# A helix end and a strand surface: a nanobody against a DUF4258 protein

## The surface under the binder

What does the binder cover? It covers a mixed patch on a DUF4258 domain-containing protein from Candidatus Kaiserbacteria: the end of a helix, the loop that follows it, and neighbouring strands. The sequence used may be one domain of the full protein.

Target sequence: MKIEFTNHAQRRMRERNLSRRQLERFVSKPDSVEVSSKNSLRFLLKKRYRHRTSGKDHLLMAICERHGDVLVVVTIVDTSQIRKYS

The helix contributes R21, E24, V27 and S28, and the loop after it K29 and P30. The strands offer greasy side chains such as V33, V35, F43 and L71, with charged E34 and R66 among them. M1 and I3 lie at the start of the chain. The patch therefore has oily ground, a negative charge and positive charges within reach of one binder.

What is the binder? It is a nanobody, a single antibody domain that reaches its target mainly through three loops, CDR1, CDR2 and CDR3. Numbering here simply runs along each chain.

Starting binder sequence: QVQLVETGGGLVQAGGSLRLSCVASGGNFILLTMGWFRQAPGKERDFVAGINMVNGDTYYQDSVKGRFTISRDNAKNTVYLQMNSLKPEDTAVYYCKARIIDFSSSRGLADVWGRGTLVTVSS

In silico complex, binder last:
């Protein structure tokens, strides 16, 4: 499975100081997955992690699509508001 | 329903080699990680080797480093374990494990185990 990032996802990663390698590790070891009931090719990955610069727990979310042998990361959300999105 | 099937087990003399295969099939899924565990009689199931099916990173228990090699073929949903310089202590039932995204299940994220394949290493 190849992993690709949209231009939008890459911009969000830069804004959050998240590397491609970090996202690859995240995608392979999520805490939870939510598969869209409307589009079985679309899914949401969630993982809690410790944000180094703030010292707080964060929730990293990735909206993904499966396109054959390619997993496309469409966008990410990185937030300290864990309860709101859990 | 996703299933894992191991093949390649058998009887081999110490110092010999075997190659195990594990194929994932059935349903609509994405493989995240795959790996091998082993269970000798009277012992717990122990990790042997693992591979990240997304980026290819590999992991090995210290006792098998340099002797065992894990590899993948994503096109075939298959993981391999090349076992060289086998010792009687490697005798065990070898189990394949996969962590998957299962698009046909409401659970979404699942761990799947194979039924195992017996490896016997004679002195």
């Amino acid at each position: 499975m190849k992993i690709e990032f949209t231009n939008h996802a890459q911009r969000r990663m830069r804004e959050r100081n998240l590397s491609r390698r970090q996202l690859e590790r995240f995608v392979s070891k999520p805490d939870s997955v939510e598969v869209s009931s409307k589009n079985s090719l679309r899914f949401l990955l969630k993982k809690r992690y410790r944000h180094r610069t703030s010292g707080k727990d964060h929730l990293l979310m990735a909206i993904c699509e499966r396109h054959g042998d390619v997993l496309v990361v469409v966008t990410i959300v990185d937030t300290s508001q864990i309860r709101k999105y859990s | 329903q996703v299933q894992l099937v191991e093949t390649g087990g058998g009887l081999v003399q110490a110092g010999g080699s075997l190659r195990l295969s594990c194929v994932a099939s059935g349903g609509n899924f994405i493989l995240l990680t795959m790996g091998w565990f082993r269970q000798a009689p009277g012992k717990e199931r122990d990790f042997v080797a693992g591979i990240n099916m997304v980026n290819g990173d590999t992991y090995y228990q210290d006792s098998v480093k340099g002797r065992f090699t894990i590899s993948r073929d994503n096109a075939k949903n298959t993981v391999y374990l090349q076992m060289n310089s086998l010792k009687p202590e490697d005798t065990a039932v070898y189990y394949c494990k996969a962590r998957i995204i299962d698009f046909s299940s409401s659970r979404g994220l699942a761990d799947v185990w194979g039924r195992g394949t017996l490896v016997t290493v004679s002195s």

How far can the outcomes be trusted? Every structure and every binding result here is a model's prediction, not an experimental finding. For the starting design, the model gives no binding arrangement it is sure of.

## CDR1 and CDR2 at the helix end

Does the design with T33I and V54I outperform the starting design at binding? Yes, it is predicted to outperform it by a wide margin, and it becomes the best design so far. I33, in CDR1, now rests against the target's K29, while I54, in CDR2, sits against M1, I3 and S28. The starting design has no dependable contacts to compare. Isoleucine is oilier than threonine and larger than valine, which probably suits the greasy part of this patch, but the two replacements arrive together and cannot be credited separately.

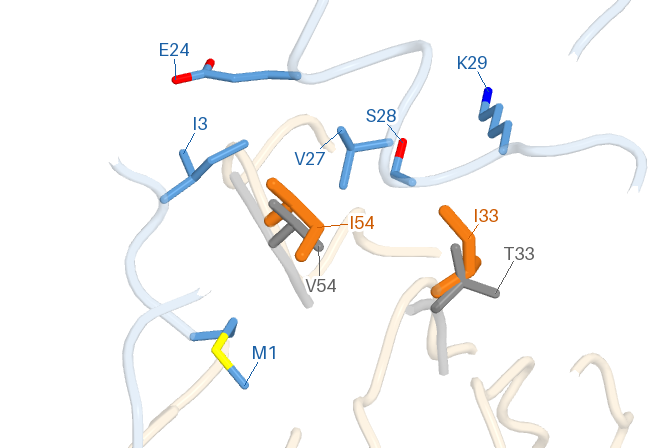
Close-up of T33I and V54I, with the old side chains in gray, the new ones in orange and target residues M1, I3, E24, V27, S28 and K29 in blue. These views use one predicted model apiece and draw its polar contacts as dashes; only those that persist from model to model count as bonds in the text.

I'm planning to introduce N28Y, L32Y, I54L and S105Y. What happens to binding? Binding is predicted to fall sharply, so the best design so far stays as it was. There, three of these positions have clear roles: N28 hydrogen-bonds to the target's R66, L32 lies against S28 and P30, and I54 covers M1, I3 and S28. S105, in CDR3, only grazes V35. With all four replaced, the model loses confidence in any arrangement. Three bulky tyrosines may be too much to fit at once, though the design cannot show which replacement does the harm.

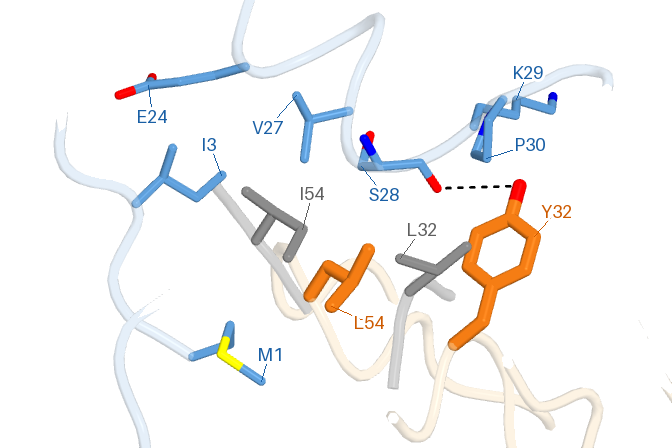
Close-up of L32Y and I54L, with target residues M1, I3, E24, V27, S28, K29 and P30.

## CDR3 along the strands

Does F103L raise, lower or preserve binding to the target? It is predicted to raise it, and L103 joins the best design so far. This CDR3 residue lies over the target's strands. F103 rests against V35 and F43; L103 keeps both neighbours and also reaches R66. A leucine is smaller than a phenylalanine but still oily, so it probably fits this spot more comfortably without giving up the greasy contact.

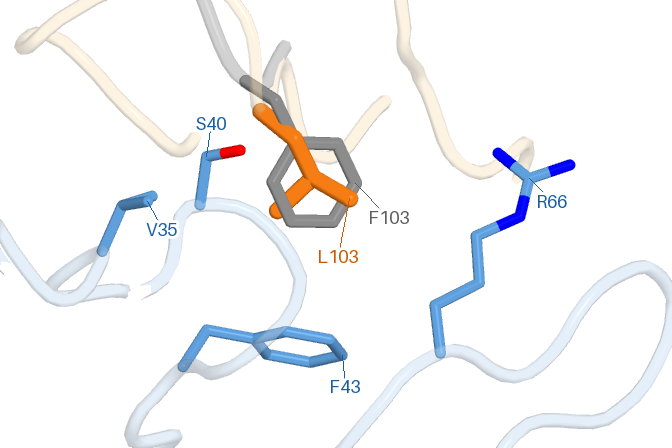
Close-up of F103L, with target residues V35, S40, F43 and R66.

Does the S105L design outperform the best design so far? Yes, it is predicted to outperform it, and L105 is carried forward. The side chain itself explains little: serine and leucine alike make only a glancing contact with V35. What changes is next door, where the binder's S106 gains a backbone-to-backbone hydrogen bond with V35. That extra bond may account for some of the gain, but the contacts leave the rest unexplained.

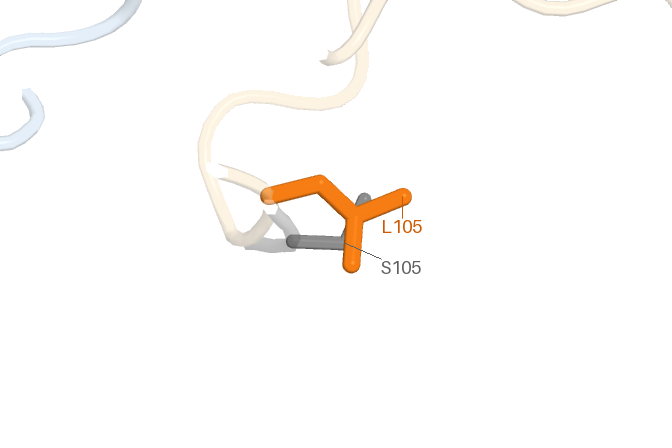
Close-up of S105L, where no target residue is close enough to be drawn.

I'm planning to introduce I101S and R107F. What happens to binding? Binding is predicted to drop far below that of the best design so far, which remains unchanged. In that design, I101 nestles against the target's V33 and F43, while R107 forms a salt bridge with E34. Neither contact survives with any confidence. Serine is small and polar where I101 meets oily neighbours, and phenylalanine has no charge to offer E34, so either loss could plausibly contribute. The pair does not tell them apart.

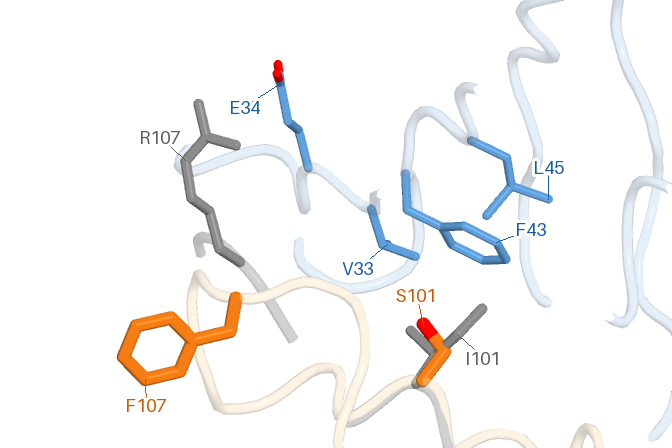
Close-up of I101S and R107F, the variant laid onto the earlier design's pose, with target residues V33, E34, F43 and L45.

Do L103V and S106W raise, lower or preserve binding? Together they are predicted to lower it greatly, and neither is kept. L103 rests against V35, F43 and R66, whereas V103 makes only slight contact with V35, S40 and L41. At the next site, W106 finds no lasting partner, and the backbone bond that S106 shares with V35 disappears. In CDR1, I30 also loses its contact with L71. The shorter valine probably covers less of the oily ground, but the large tryptophan may be just as much to blame.

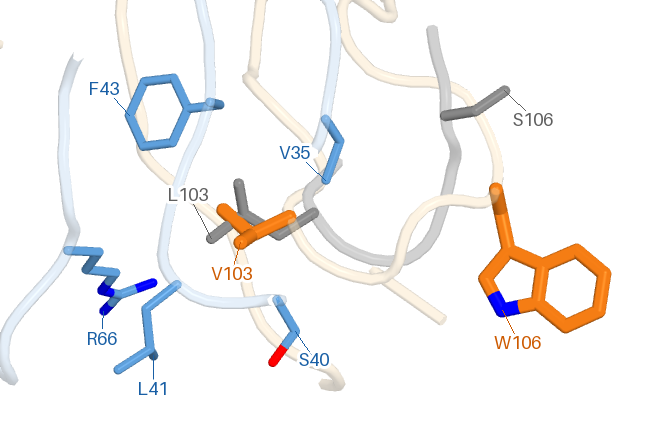
Close-up of L103V and S106W, with target residues V35, S40, L41, F43 and R66.

Does the L109I design outperform the best design so far? No, it is predicted to underperform, and L109 stays. This CDR3 position lies against the target's P30 and V33. I109 keeps those neighbours and even adds S32, so the listed contacts do not explain the loss. Leucine and isoleucine are equally oily but differently shaped, and shape may be what matters here.

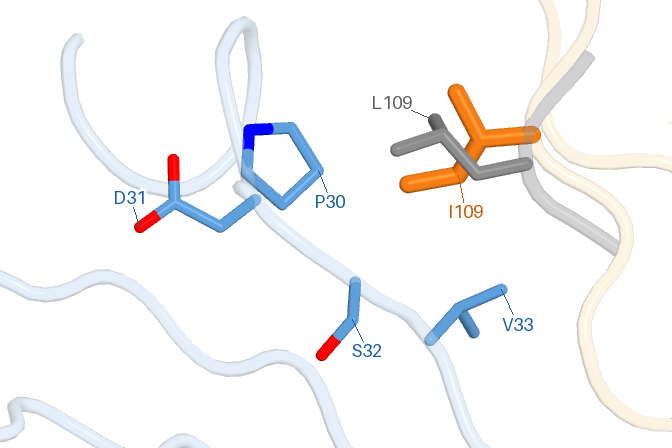
Close-up of L109I, with target residues P30, D31, S32 and V33.

## Helix end and strands together

I'm planning to introduce L32V, I54V, Y59I and D102F. What happens to binding? Binding is predicted to fall a long way, and the best design so far is kept. In it, L32 touches S28 and P30, and I54 covers I3, E24 and S28. Y59 and D102 matter less directly, with only faint contact to K29 and V35 respectively. The combined design has no arrangement the model trusts. Valine is smaller than either residue it replaces at 32 and 54, so thinner cover over the helix end is a likely contributor, not a proven cause.

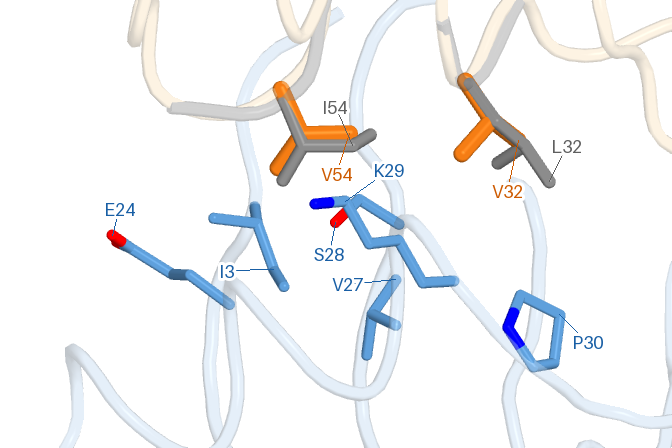
Close-up of L32V and I54V, the variant laid onto the earlier design's pose, with target residues I3, E24, V27, S28, K29 and P30.

Does S106R raise, lower or preserve binding to the target? It is predicted to preserve it at about the same level, so S106 stays in the best design so far. The backbone bond between position 106 and the target's V35 is present with either residue. The arginine side chain adds no listed contact of its own, despite E34 being close by. Elsewhere, L109 gains contact with S32 while L103 loses V35, and these small shifts may roughly cancel out.

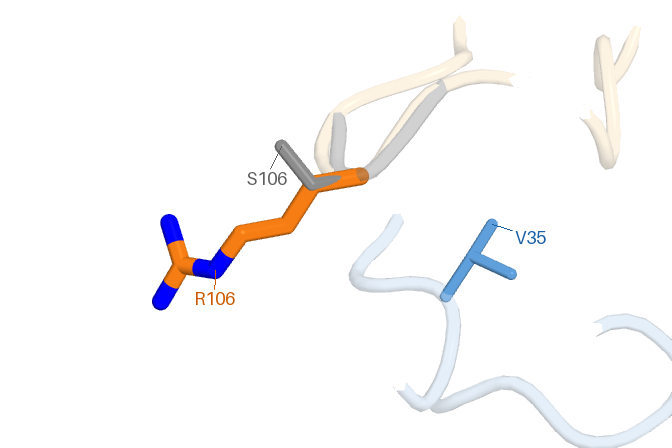
Close-up of S106R, with target residue V35.

Does the design with I30T, L32I, I101V and L109I outperform the best design so far? No, it is predicted to underperform badly, and nothing is carried forward. All four original residues are oily and in contact: I30 with M1, F43, R66 and L71; L32 with S28 and P30; I101 with V33 and F43; L109 with P30 and V33. None of these contacts is retained with confidence. The replacements are mostly modest, yet they trim or reshape the oily cover at several places at once, which may be why the whole arrangement fails.

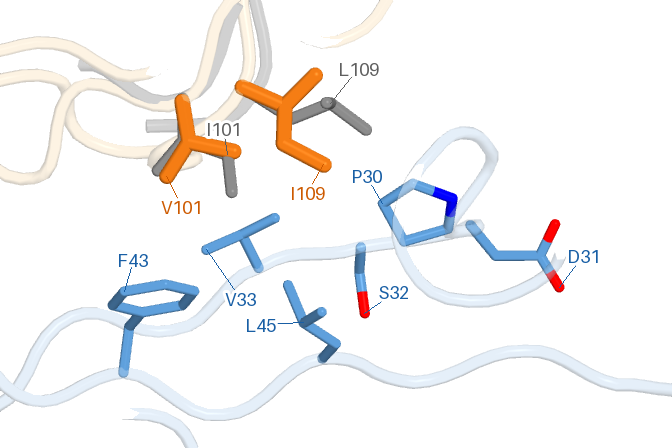
Close-up of I101V and L109I, the variant laid onto the earlier design's pose, with target residues P30, D31, S32, V33, F43 and L45.

I'm planning to introduce L103S and S106L. What happens to binding? Binding is predicted to decrease strongly, and the best design so far stands. S103 only brushes V35 and S40, in place of the fuller contact L103 makes with V35, F43 and R66. L106 keeps the backbone bond to V35, and G108 even gains one with V33, but I30 loses L71. Swapping an oily side chain for a small polar one at 103 is the more likely source of the trouble, although L106 is not tested alone.

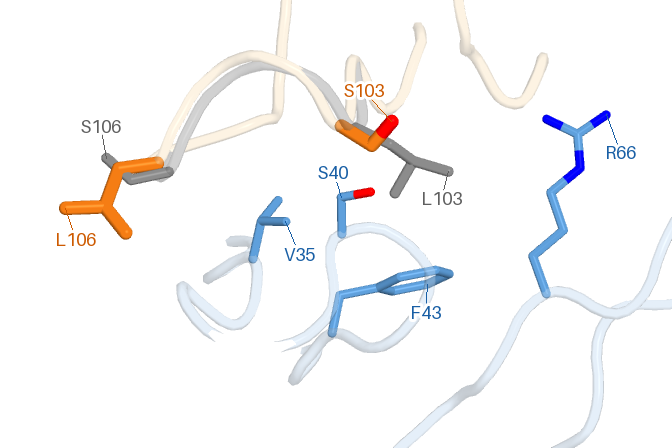
Close-up of L103S and S106L, with target residues V35, S40, F43 and R66.

Do L32A, N52D, D102Y and R107F raise, lower or preserve binding? As a set, they are predicted to lower it drastically, so all four are left out. The best design so far uses L32 against S28 and P30, N52 in CDR2 for a hydrogen bond to S28, and R107 for its salt bridge with E34. D102 makes only marginal contact with V35. The set removes oily bulk at 32 and positive charge at 107, and both changes could weaken the fit. No single replacement can be singled out.

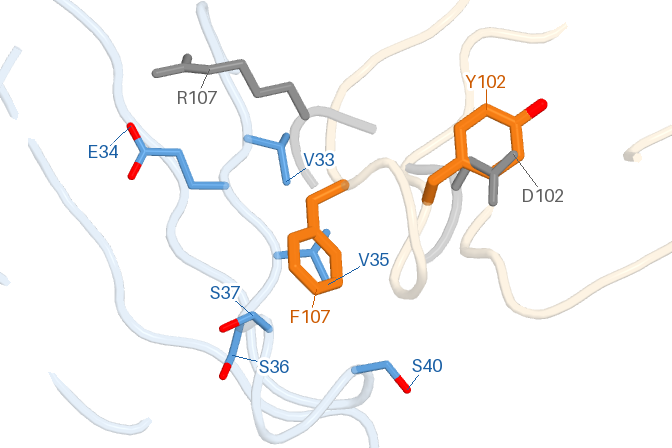
Close-up of D102Y and R107F, the variant laid onto the earlier design's pose, with target residues V33, E34, V35, S36, S37 and S40.

Does the design with I54L and I101F outperform the best design so far? No, it is predicted to do far worse, and both isoleucines remain. I54 covers I3, E24 and S28 at the helix end, while I101 meets V33 and F43 on the strands. Both replacements are oily too, yet the model can no longer place the binder with confidence. Oiliness alone therefore seems insufficient, and size or shape probably counts at one or both positions.

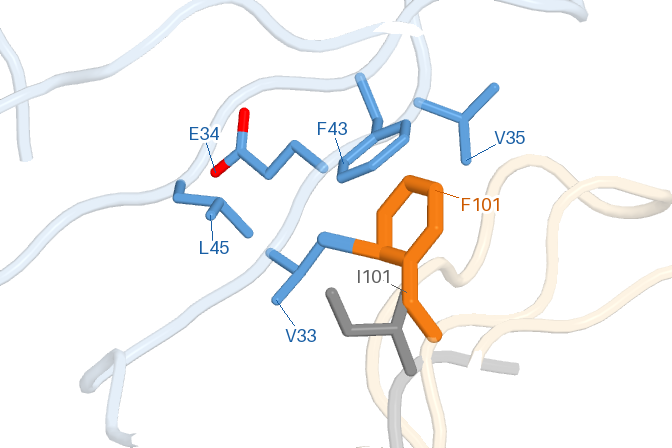
Close-up of I101F, with target residues V33, E34, V35, F43 and L45.

I'm planning to introduce L32P, L103W, L105K and L109H. What happens to binding? Binding is predicted to collapse relative to the best design so far, which is retained. L32, L103 and L109 supply oily contacts to S28 and P30, to V35, F43 and R66, and to P30 and V33 respectively; L105 only skims V35. After the change, none of these can be placed reliably. Lysine and histidine are more polar than leucine and tryptophan is much larger, so the oily fit is probably disturbed in several places, with no way to divide the blame.

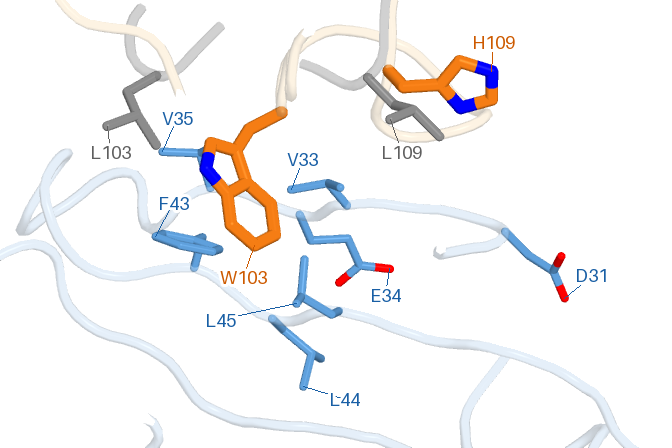
Close-up of L103W and L109H, the variant laid onto the earlier design's pose, with target residues D31, V33, E34, V35, F43, L44 and L45.

## Around R66 and E34

Does N28D raise, lower or preserve binding to the target? It is predicted to preserve it, more or less, so N28 stays in place. The hydrogen bond from N28 to the target's R66 is lost, and D28 makes no lasting contact, although its negative charge might have been expected to attract an arginine. I30 also gives up L71, while G108 gains a backbone bond with V33. That gain may offset the losses, and the bond at 28 looks dispensable.

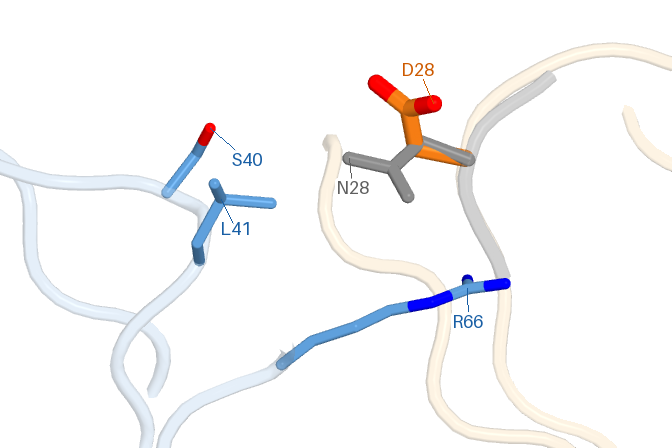
Close-up of N28D, with target residues S40, L41 and R66.

Does the design with R107K and G108E outperform the best design so far? No, it is predicted to fall far short, and both original residues stay. R107 forms the salt bridge with E34, and G108 lightly touches V33. Lysine keeps the positive charge, yet the pair leaves no trustworthy arrangement. The added glutamate brings a negative charge close to negative E34, and repulsion is a reasonable suspicion, but K107 could also be at fault.

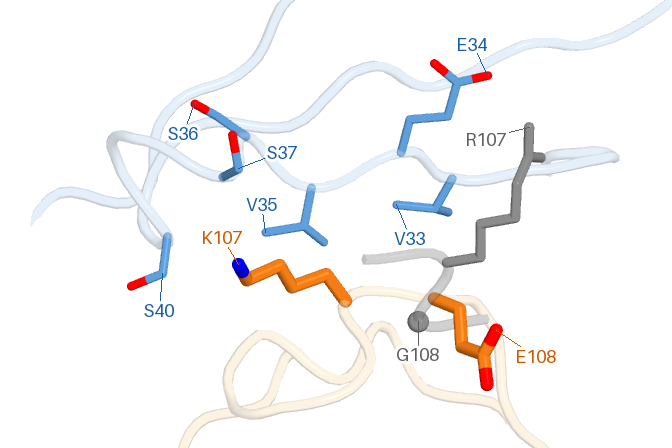
Close-up of R107K and G108E, the variant laid onto the earlier design's pose, with target residues V33, E34, V35, S36, S37 and S40.

I'm planning to introduce I30M. What happens to binding? Binding is predicted to decrease, and I30 is kept. This CDR1 residue rests against M1, F43, R66 and L71; M30 holds on to all but R66. The nearby hydrogen bond from N28 to R66 goes as well, though N28D loses that same bond at little predicted cost. Methionine is oily but longer and more flexible than isoleucine, so it probably fills this spot less well.

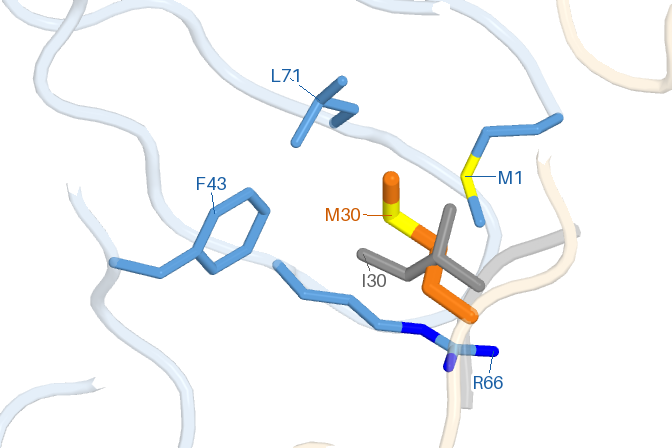
Close-up of I30M, with target residues M1, F43, R66 and L71.

Do M34V, S106R, R107F and D111N raise, lower or preserve binding? Together they are predicted to raise it, and all four enter the best design so far. R106 now forms a salt bridge with E34, lies against it, and keeps the backbone bond to V35. F107 gives up R107's salt bridge but still rests against E34. Positions 34 and 111 have no lasting target contact before or after. Elsewhere, I54 gains V27, L109 gains S32, and the side chain of N74, in the framework, hydrogen-bonds to the backbone of M1. The positive charge facing E34 has in effect moved from 107 to 106, which may be what makes F107 tolerable here. The four are not separated, so the credit is shared.

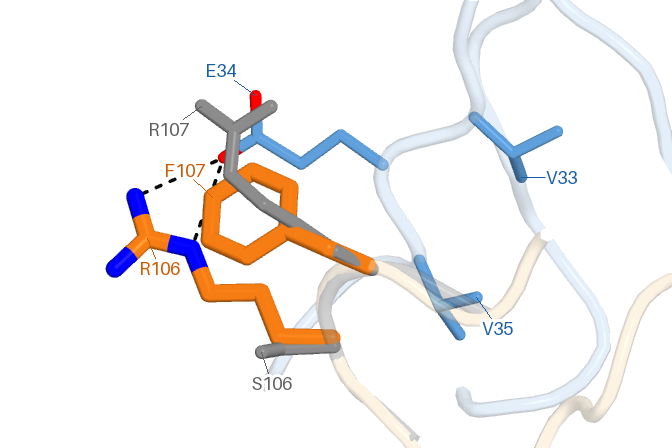
Close-up of S106R and R107F, with target residues V33, E34 and V35.

## What this target wants from a binder

Which design comes out best overall? It is the one carrying T33I, V54I, F103L, S105L, M34V, S106R, R107F and D111N. It is predicted to bind far better than the starting design, through an interface the model is confident in.

Final binder sequence: QVQLVETGGGLVQAGGSLRLSCVASGGNFILLIVGWFRQAPGKERDFVAGINMINGDTYYQDSVKGRFTISRDNAKNTVYLQMNSLKPEDTAVYYCKARIIDLSLRFGLANVWGRGTLVTVSS

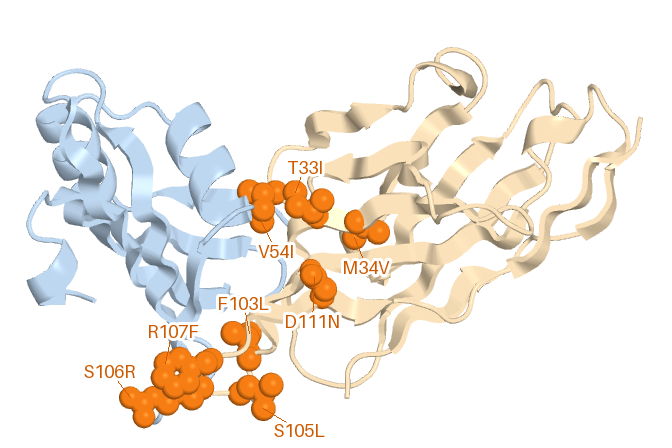
The whole final complex, with the target in pale blue, the binder in pale orange and the side chains that differ from the start as orange spheres.

Which positions carry the interface? At the helix end, the predictions favor oily side chains at 32 and 54: L32 against S28 and P30, and I54 against I3, E24, V27 and S28. N52 adds a hydrogen bond to S28, and D57 a salt bridge with R21. Every other residue tried at 32 or 54 appears in a design that does far worse or, for V54, also in the uncertain start. Those replacements always come with others, so the preference is suggestive, not settled.

What do the strands ask for? They favor oily residues of the right size. I30 serves M1, F43 and R66, and methionine alone is predicted to be worse there. L103 serves V35, F43 and R66, and is predicted to beat phenylalanine in a direct comparison. L109 serves P30, S32 and V33, and isoleucine alone is predicted to be worse. I101 meets V33 and F43; serine, valine and phenylalanine all appear there in failing combinations, so keeping isoleucine is the cautious choice.

What does E34 want? A positive charge nearby looks useful, but its position and surroundings matter. R106 by itself changes little, and F107 appears in failing sets as well as in the final design, so the two are best considered together.

What should be avoided? The predictions advise against small or polar residues in the oily contacts, and against assuming that one oily residue can stand in for another. They also urge caution about adding negative charge beside E34 and about changing several contact residues at once. The hydrogen bond from N28 to R66, by contrast, appears to be optional.